User: The target is a sporulation protein from Bacillales, possibly a single domain of it, and the binder is an antibody Fv.
Target sequence: MDKTLGYLREILSNYNDGHNEGRQIYHKLSEGNFTSEGDFVRHLNQKEINFLNKILPNEINYAKEEQDEKRAHELNEVFELLY
Starting binder: VH: EVQLQQPGPVLVKPGPSVKISCKASGFTFTDYFMHWVKQSHGKSLEWIGLVITVNGLAYYNQQFKGKATLTVDTSSSTAYMDLNSLTSEDSAVYYCTRSDNNNGLFGVWGTGTTVTVSS VL: QIVLTQSPALMAASPGEKVTITCSVSSSTKIDYLHWYQQKSETSPKPWIYGTSNLASGVPVRFSGSGSGTSYSLTISSMEAEDAATYYCQQRDGKLLTFGGGTKLEIK

The predicted pose of the binder on its target:
Amino acid sequence: MDKTLGYLREILSNYNDGHNEGRQIYHKLSEGNFTSEGDFVRHLNQKEINFLNKILPNEINYAKEEQDEKRAHELNEVFELLY
Amino acid sequence: EVQLQQPGPVLVKPGPSVKISCKASGFTFTDYFMHWVKQSHGKSLEWIGLVITVNGLAYYNQQFKGKATLTVDTSSSTAYMDLNSLTSEDSAVYYCTRSDNNNGLFGVWGTGTTVTVSS
Amino acid sequence: QIVLTQSPALMAASPGEKVTITCSVSSSTKIDYLHWYQQKSETSPKPWIYGTSNLASGVPVRFSGSGSGTSYSLTISSMEAEDAATYYCQQRDGKLLTFGGGTKLEIK
Repeated sequence: MDKTLGYLREILSNYNDGHNEGRQIYHKLSEGNFTSEGDFVRHLNQKEINFLNKILPNEINYAKEEQDEKRAHELNEVFELLY
Repeated sequence: EVQLQQPGPVLVKPGPSVKISCKASGFTFTDYFMHWVKQSHGKSLEWIGLVITVNGLAYYNQQFKGKATLTVDTSSSTAYMDLNSLTSEDSAVYYCTRSDNNNGLFGVWGTGTTVTVSS
Repeated sequence: QIVLTQSPALMAASPGEKVTITCSVSSSTKIDYLHWYQQKSETSPKPWIYGTSNLASGVPVRFSGSGSGTSYSLTISSMEAEDAATYYCQQRDGKLLTFGGGTKLEIK
């Protein structure tokens, strides 16, 4: 699994309960063989993209507040590819 | 029918601010980013910024930071742009537009609002 | 920040003539999508070509788009009077979007 997508899957484990899109994206990451973050993003539907746009700003900020600069950077790499 | 409705022409004096609305209809407002574009003298298009409608976060072209403030009211499906400290350089047509989530295409454009700043 | 340079800024073509408009990008991006918009006087821009080569709904088949990396073009195989307009290319780098300066196409 791509390193960046590994960070994304880790945070999505916190959204499996009560979040249909979180479970769907987690499933795609776990079973997919994506060659890049761009490849992964192209396989998301509109609701999944909206969900990531909603949660990633908060997750990136939390990583920065914990001084986890690597996690913040890798999550931001995904966020910058979303519309 | 998918639409973005903006007000008609606005004539203002230098110095104060103006707030332009963009009323969305025919689609789920919170499913899309809303963008604003400036067109000076009917020629060049300049991207001002975007707002993420689900949470209200805005991202700006550096040239417009401090000049423009982008907000949304999800209860009325309306995006707003506030231009402050008006000068003649702010005279232009301003569009709101909706981008597609997959490729960033501006598929739906507002009707445009002409702002004229004159002394 | 990427810069899009369109060429030419202004041109004219006779009916039936082949037209090519270019858009040069200062550097490649992670997302390799370039879009084209058509704008006629006193109207909003319209989506025209998206994802480099896909025609938007209602666009005549005489239009085509091509390119990759830093060089892109819009081509009209046979100019018609209704094609007179200004054409803009657009791309993004992350969340930041950029338009080209536009190409005004006139009918002779």
Where is the site?

Expert: It spans helical residues between E37 and P57, and the end of the chain from E77 to Y83. Each antibody chain is numbered sequentially. All structures and binding effects here are computed predictions, not laboratory measurements.

User: How does heavy D100N + light Y33R + light G94T affect the favourability of binding?

Expert: It is predicted to go down. Originally, heavy D100 in CDR-H3 grazes target Y83, light Y33 in CDR-L1 grazes R42 and Y83, and light G94 in CDR-L3 grazes E80. The candidate has no reliable pose. Arginine near target R42 might be repelled, but its effect is not isolated.

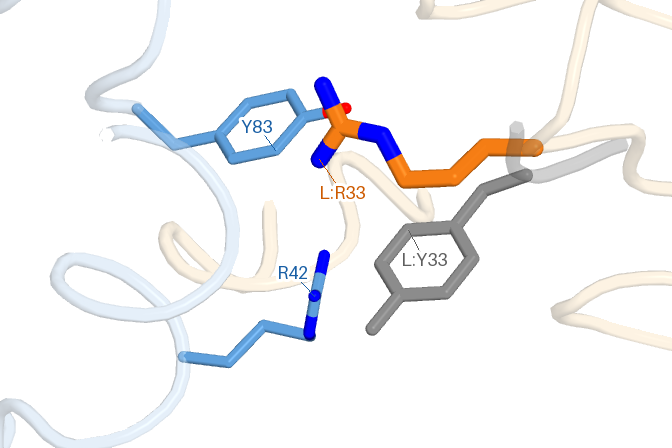
Light Y33R near target R42 and Y83, with the old side chain gray, the new one orange and target residues blue. Each close-up shows one of several predicted models, with close polar atoms joined by dashes; the text follows the consensus of the predictions, so the two can differ.

User: Is heavy Y59S a favourable change?

Expert: No, it is predicted to be unfavourable. The CDR-H2 tyrosine only brushes target F79, yet with serine the complex cannot be placed confidently. The ring may matter more than that faint contact suggests.

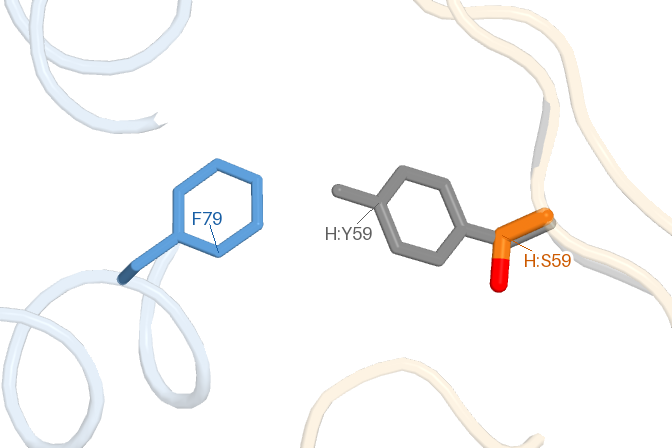
Heavy Y59S near target F79.

User: Does heavy N101H + light R92T help or hurt?

Expert: It is expected to hurt. Heavy N101 skims target Q46, I49 and Y83, while light R92 hydrogen-bonds to the L81 and L82 backbone and rests against Y83. No dependable pose emerges. Threonine lacks arginine's reach, though either substitution could be responsible.

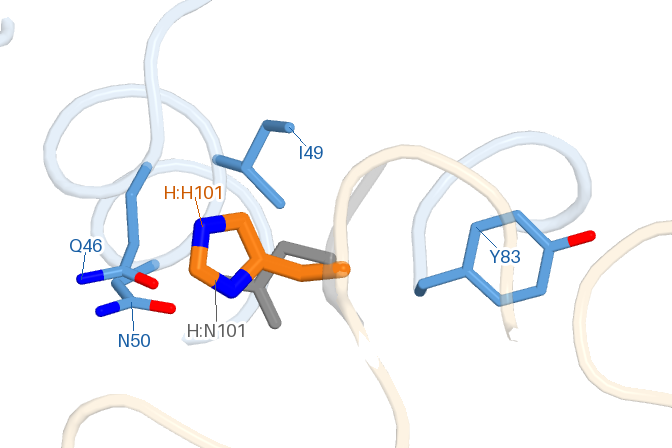
Heavy N101H near target Q46, I49, N50 and Y83.

User: After light G94V, is binding more or less avid?

Expert: Less avid, the prediction suggests. The glycine lies at the edge of target E80, and valine leaves the pose uncertain. CDR-L3 may need glycine's flexibility or small size here.

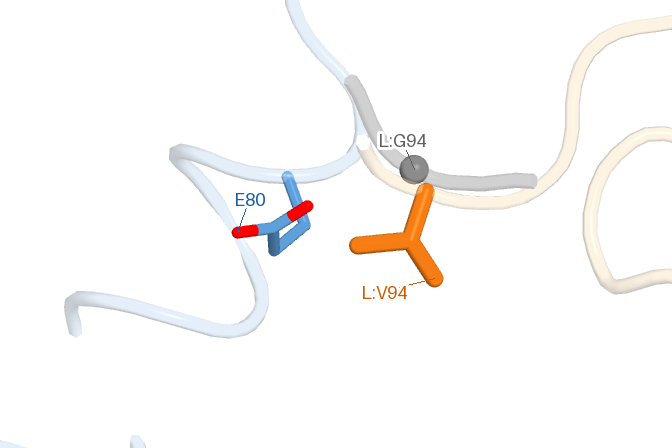
Light G94V near target E80.

User: What does heavy G104D + light R92Y do to the favourability of binding?

Expert: It falls in the prediction, and no trustworthy pose is found. Aspartate adds charge where heavy G104 grazes target Y83, and tyrosine removes the arginine group that bonds to the target backbone. Their effects cannot be separated.

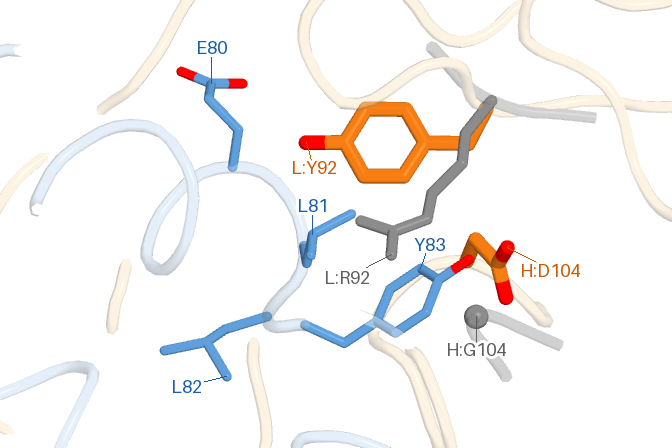
Light R92Y and heavy G104D near target E80, L81, L82 and Y83.

User: Is heavy F33I + heavy N101Q + light I31Q favourable?

Expert: Yes, it is predicted to be, and this candidate becomes the current lead. Heavy position 33 in CDR-H1 keeps target Y83 but gives up N53. The longer heavy Q101 settles against Q46, while light Q31 loosens its contact with L81. Light K30 gains a salt bridge to E37, and heavy D31 loses a backbone hydrogen bond to N50. No one substitution can take the credit.

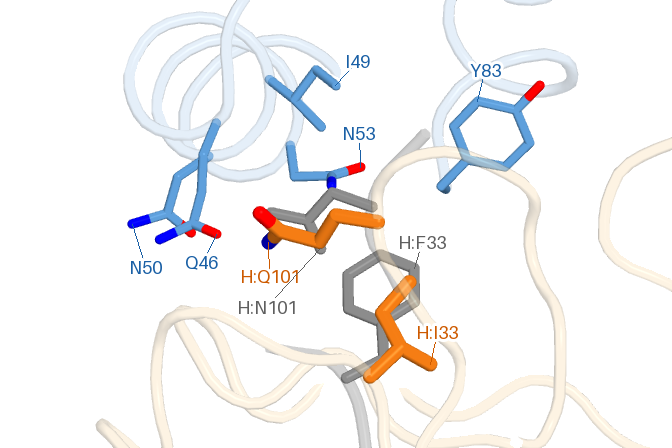
Heavy N101Q and F33I near target Q46, I49, N50, N53 and Y83.

User: Does heavy D100E + heavy N103S hurt or help?

Expert: It is predicted to help, and both carry forward into the current lead. The old residues skim target Y83, and the new ones make no lasting contact. However, heavy N102 now touches V41 and hydrogen-bonds to its backbone, and heavy V54 meets N50. The benefit may come indirectly, from a reshaped CDR-H3.

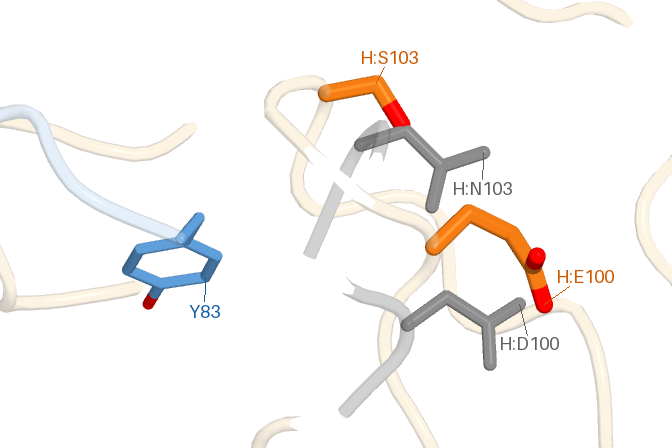
Heavy D100E and N103S near target Y83.

User: Is binding more or less avid with heavy T30H + heavy I52H + light K30N?

Expert: Far less avid, by prediction. In the current lead, heavy T30 makes a backbone hydrogen bond to target N50, heavy I52 lies against N53 and F79, and light K30 pairs with E37 and E77. The candidate has no reliable pose. Neutral asparagine cannot form those salt bridges, which is one plausible cause.

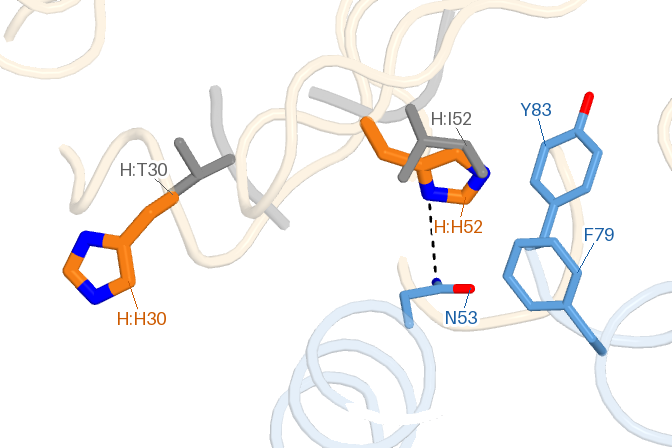
Heavy I52H and T30H near target N53, F79 and Y83.

User: How does binding respond to heavy D31S + heavy I33V + light R92I?

Expert: Its predicted favourability drops sharply, leaving the pose unresolved. The substitutions disturb heavy D31's contacts with target Q46 and N50, heavy I33's with Y83, and light R92's with L81 and Y83. Isoleucine's side chain cannot hydrogen-bond, though the blame may be shared.

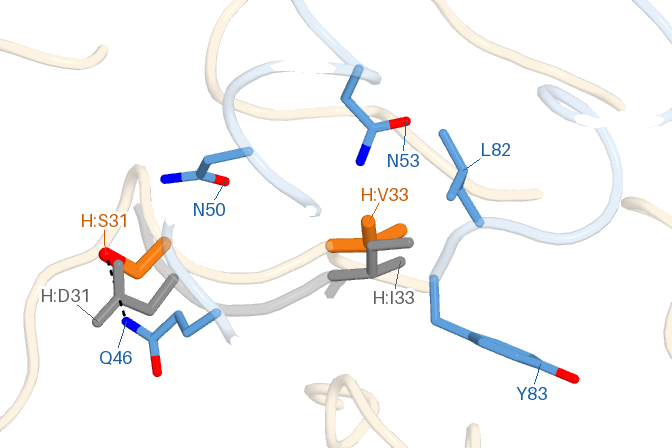
Heavy D31S and I33V near target Q46, N50, N53, L82 and Y83.

User: Would heavy D31Q + heavy Y32F + heavy L50Y be favourable?

Expert: No, it is modelled as strongly unfavourable, with no convincing pose. Beforehand, heavy D31 hydrogen-bonds to target N50, heavy Y32 bonds to Q46, and heavy L50 sits against Y83. Losing the hydroxyl at 32 or crowding Y83 with a larger ring could each contribute.

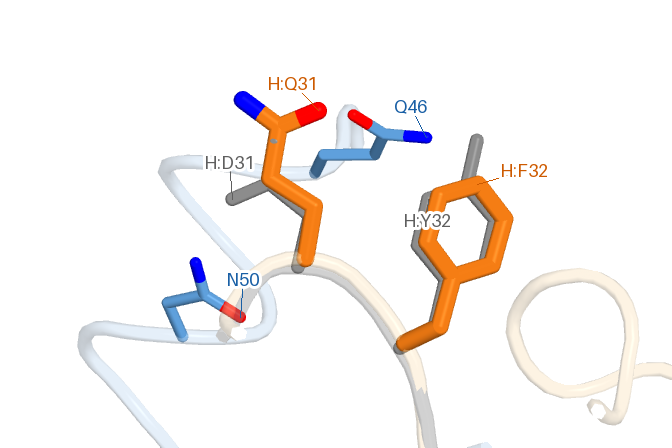
Heavy D31Q and Y32F near target Q46 and N50.

User: Does heavy Y59H + light K95N + light L97S help or hurt?

Expert: It is predicted to hurt greatly, and the pose becomes uncertain. Heavy Y59 rests on target F79, light L97 brushes Y83, and light K95 lies along F79 and E80, hydrogen-bonding to the backbone there and at L82. Asparagine is probably too short for that network, but it is not tested alone.

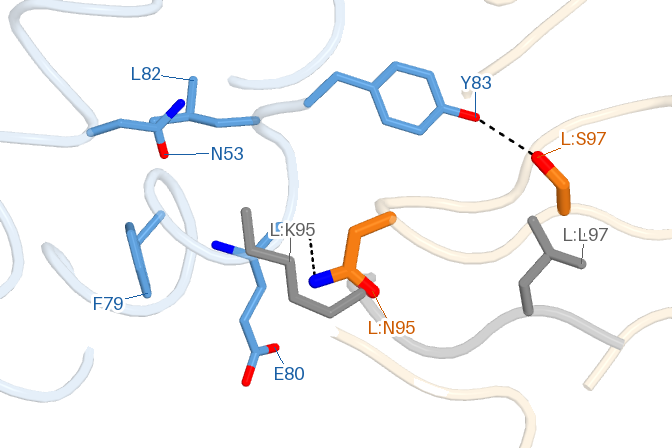
Light K95N and L97S near target N53, F79, E80, L82 and Y83.

User: After heavy D31N + heavy Y59F, is the target bound more or less avidly?

Expert: Apparently neither: predicted binding is about the same, and the current lead stays. Heavy N31 still touches target Q46 and bonds to N50, and heavy F59 still meets F79. The aspartate's charge and tyrosine's hydroxyl seem dispensable when shape is preserved.

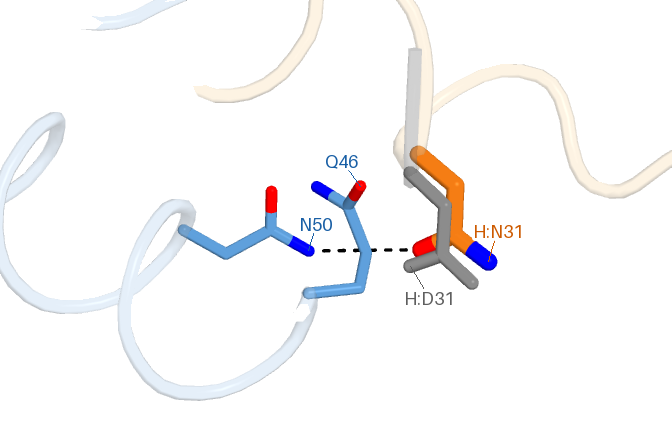
Heavy D31N near target Q46 and N50.

User: How does heavy I33S affect the favourability of binding?

Expert: It rises in the prediction, making this the current lead. Serine keeps the contact with target Y83. Heavy I52 shifts from F79 to Y83, heavy D31 gains a backbone hydrogen bond to Q46, and heavy N102 bonds to the L81 backbone while losing bonds to V41 and Y83. Serine may let its neighbours settle more closely around Y83.

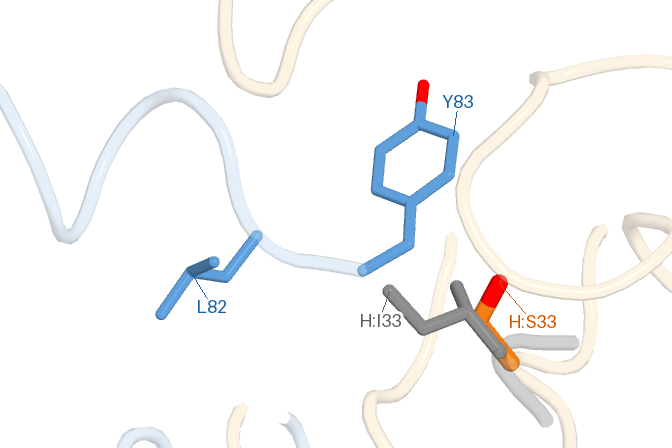
Heavy I33S near target L82 and Y83.

User: Is heavy S33A + heavy L50P + heavy S99Q a favourable change?

Expert: No, it is predicted to be highly unfavourable. All three original residues line target Y83, and the candidate cannot be placed reliably. Proline may distort the strand or glutamine may crowd the pocket, so this says little about alanine alone.

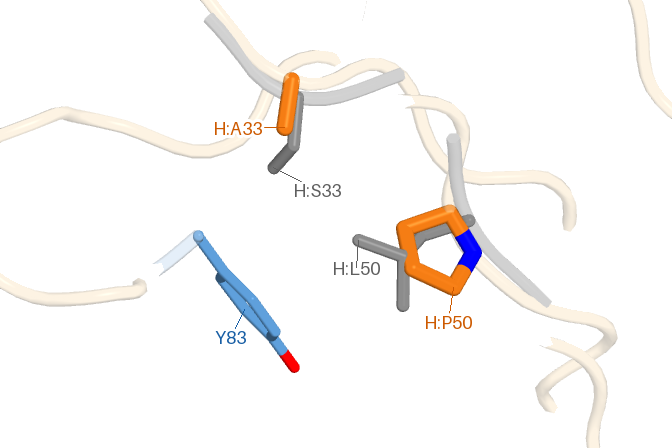
Heavy S33A and L50P near target Y83.

User: Does heavy D31E + light Y33F hurt or help?

Expert: It is expected to hurt. Heavy E31 keeps the backbone hydrogen bond to target Q46 but loses the packing there and the bond to N50, perhaps because glutamate is too long. Light F33 sits more firmly against R42, and heavy S33 gains a bond to the Y83 backbone, but these gains apparently do not compensate.

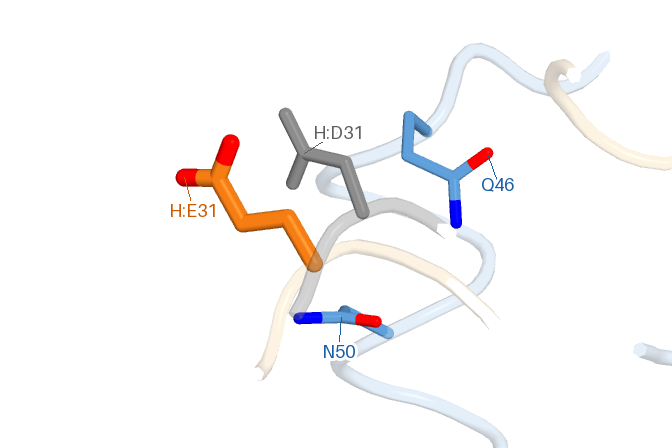
Heavy D31E near target Q46 and N50.

User: With light L97G, is binding more or less avid?

Expert: Much less avid, as modelled. Leucine only grazes target Y83, and glycine makes no lasting contact. Heavy S33 loses Y83 and heavy D31 loses Q46, although heavy Y32 picks up Q46 and heavy I52 regains F79. The leucine may support the pocket around Y83.

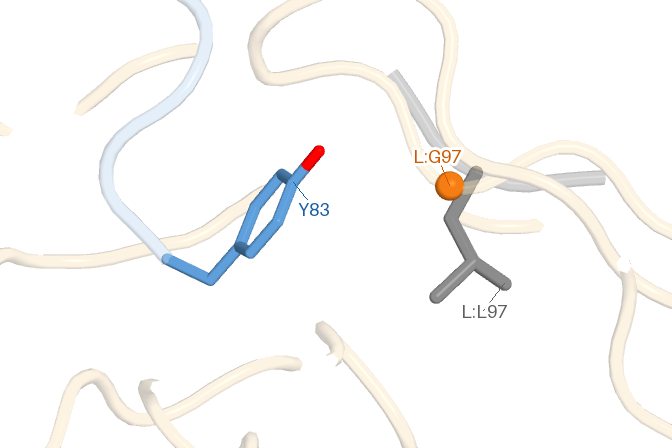
Light L97G near target Y83.

User: What happens to the favourability of binding with heavy Y59L?

Expert: It is predicted to fall steeply. Leucine loses the tyrosine's contact with target F79. Heavy L57 moves from P57 to F79, and light K95 gains contact with Y83. Since phenylalanine is tolerated and serine is not, F79 seems to prefer a six-membered aromatic ring beside it.

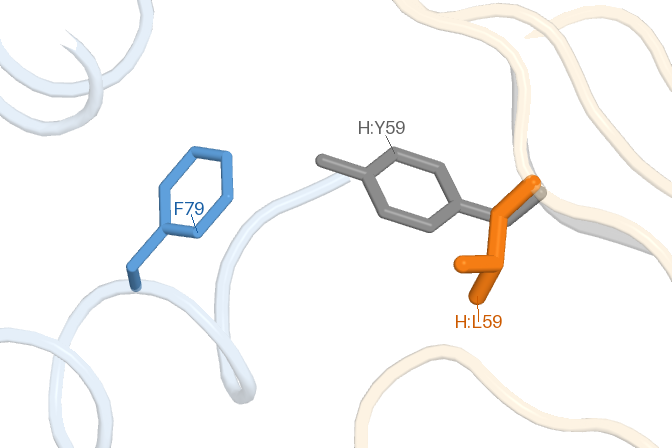
Heavy Y59L near target F79.

User: Is light Y33S + light G94T favourable?

Expert: No, the prediction is strongly unfavourable, with no dependable pose. Light Y33 brushes target R42, and light G94 brushes E80 and Y83. Such faint contacts do not explain the drop, though every candidate replacing this glycine fares worse.

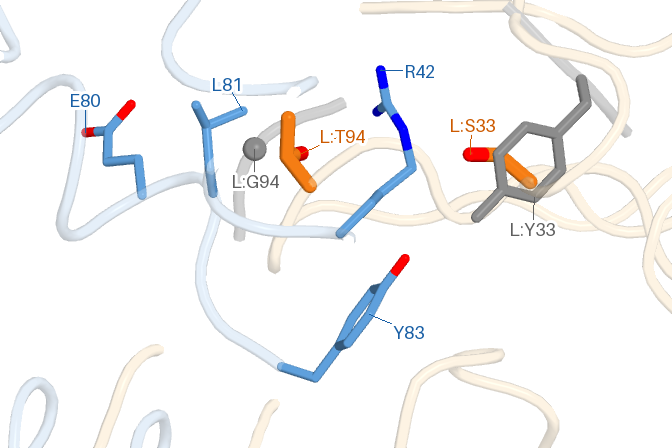
Light G94T and Y33S near target R42, E80, L81 and Y83.

User: Which design is best overall, and what does this target want?

Expert: The best carries heavy F33S + heavy D100E + heavy N101Q + heavy N103S + light I31Q. It is predicted to bind far better than the start, with moderate confidence in its interface.
Final binder: VH: EVQLQQPGPVLVKPGPSVKISCKASGFTFTDYSMHWVKQSHGKSLEWIGLVITVNGLAYYNQQFKGKATLTVDTSSSTAYMDLNSLTSEDSAVYYCTRSEQNSGLFGVWGTGTTVTVSS VL: QIVLTQSPALMAASPGEKVTITCSVSSSTKQDYLHWYQQKSETSPKPWIYGTSNLASGVPVRFSGSGSGTSYSLTISSMEAEDAATYYCQQRDGKLLTFGGGTKLEIK

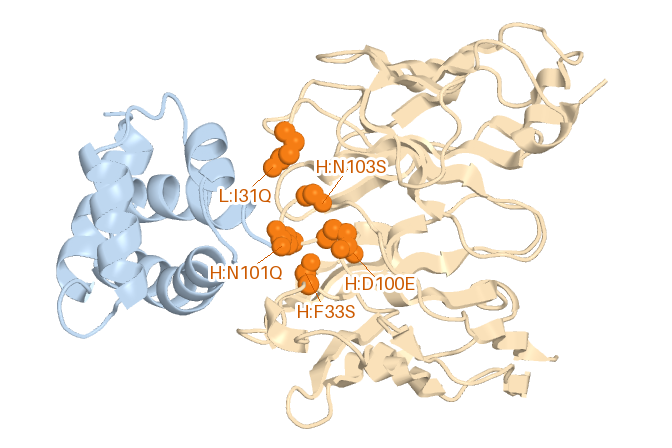
The final complex, with the target pale blue, the binder pale orange and side chains that differ from the start as orange spheres.

The predictions favour enclosing target Y83 with heavy S33, H35, L50, I52 and S99 and light R92, with light L97 nearby. At heavy 33, serine does better than isoleucine. Long, basic side chains appear to suit the light chain: R92 and K95 hydrogen-bond to the target backbone between F79 and Y83, and K30 pairs with E37 and E77. Target F79 favours tyrosine or phenylalanine at heavy 59, while Q46 and N50 suit aspartate or asparagine at heavy 31.

The predictions argue against serine or leucine at heavy 59, glycine at light 97 and valine at light 94. Replacing the three basic residues or lengthening heavy 31 also looks risky, though that evidence comes only from combined substitutions.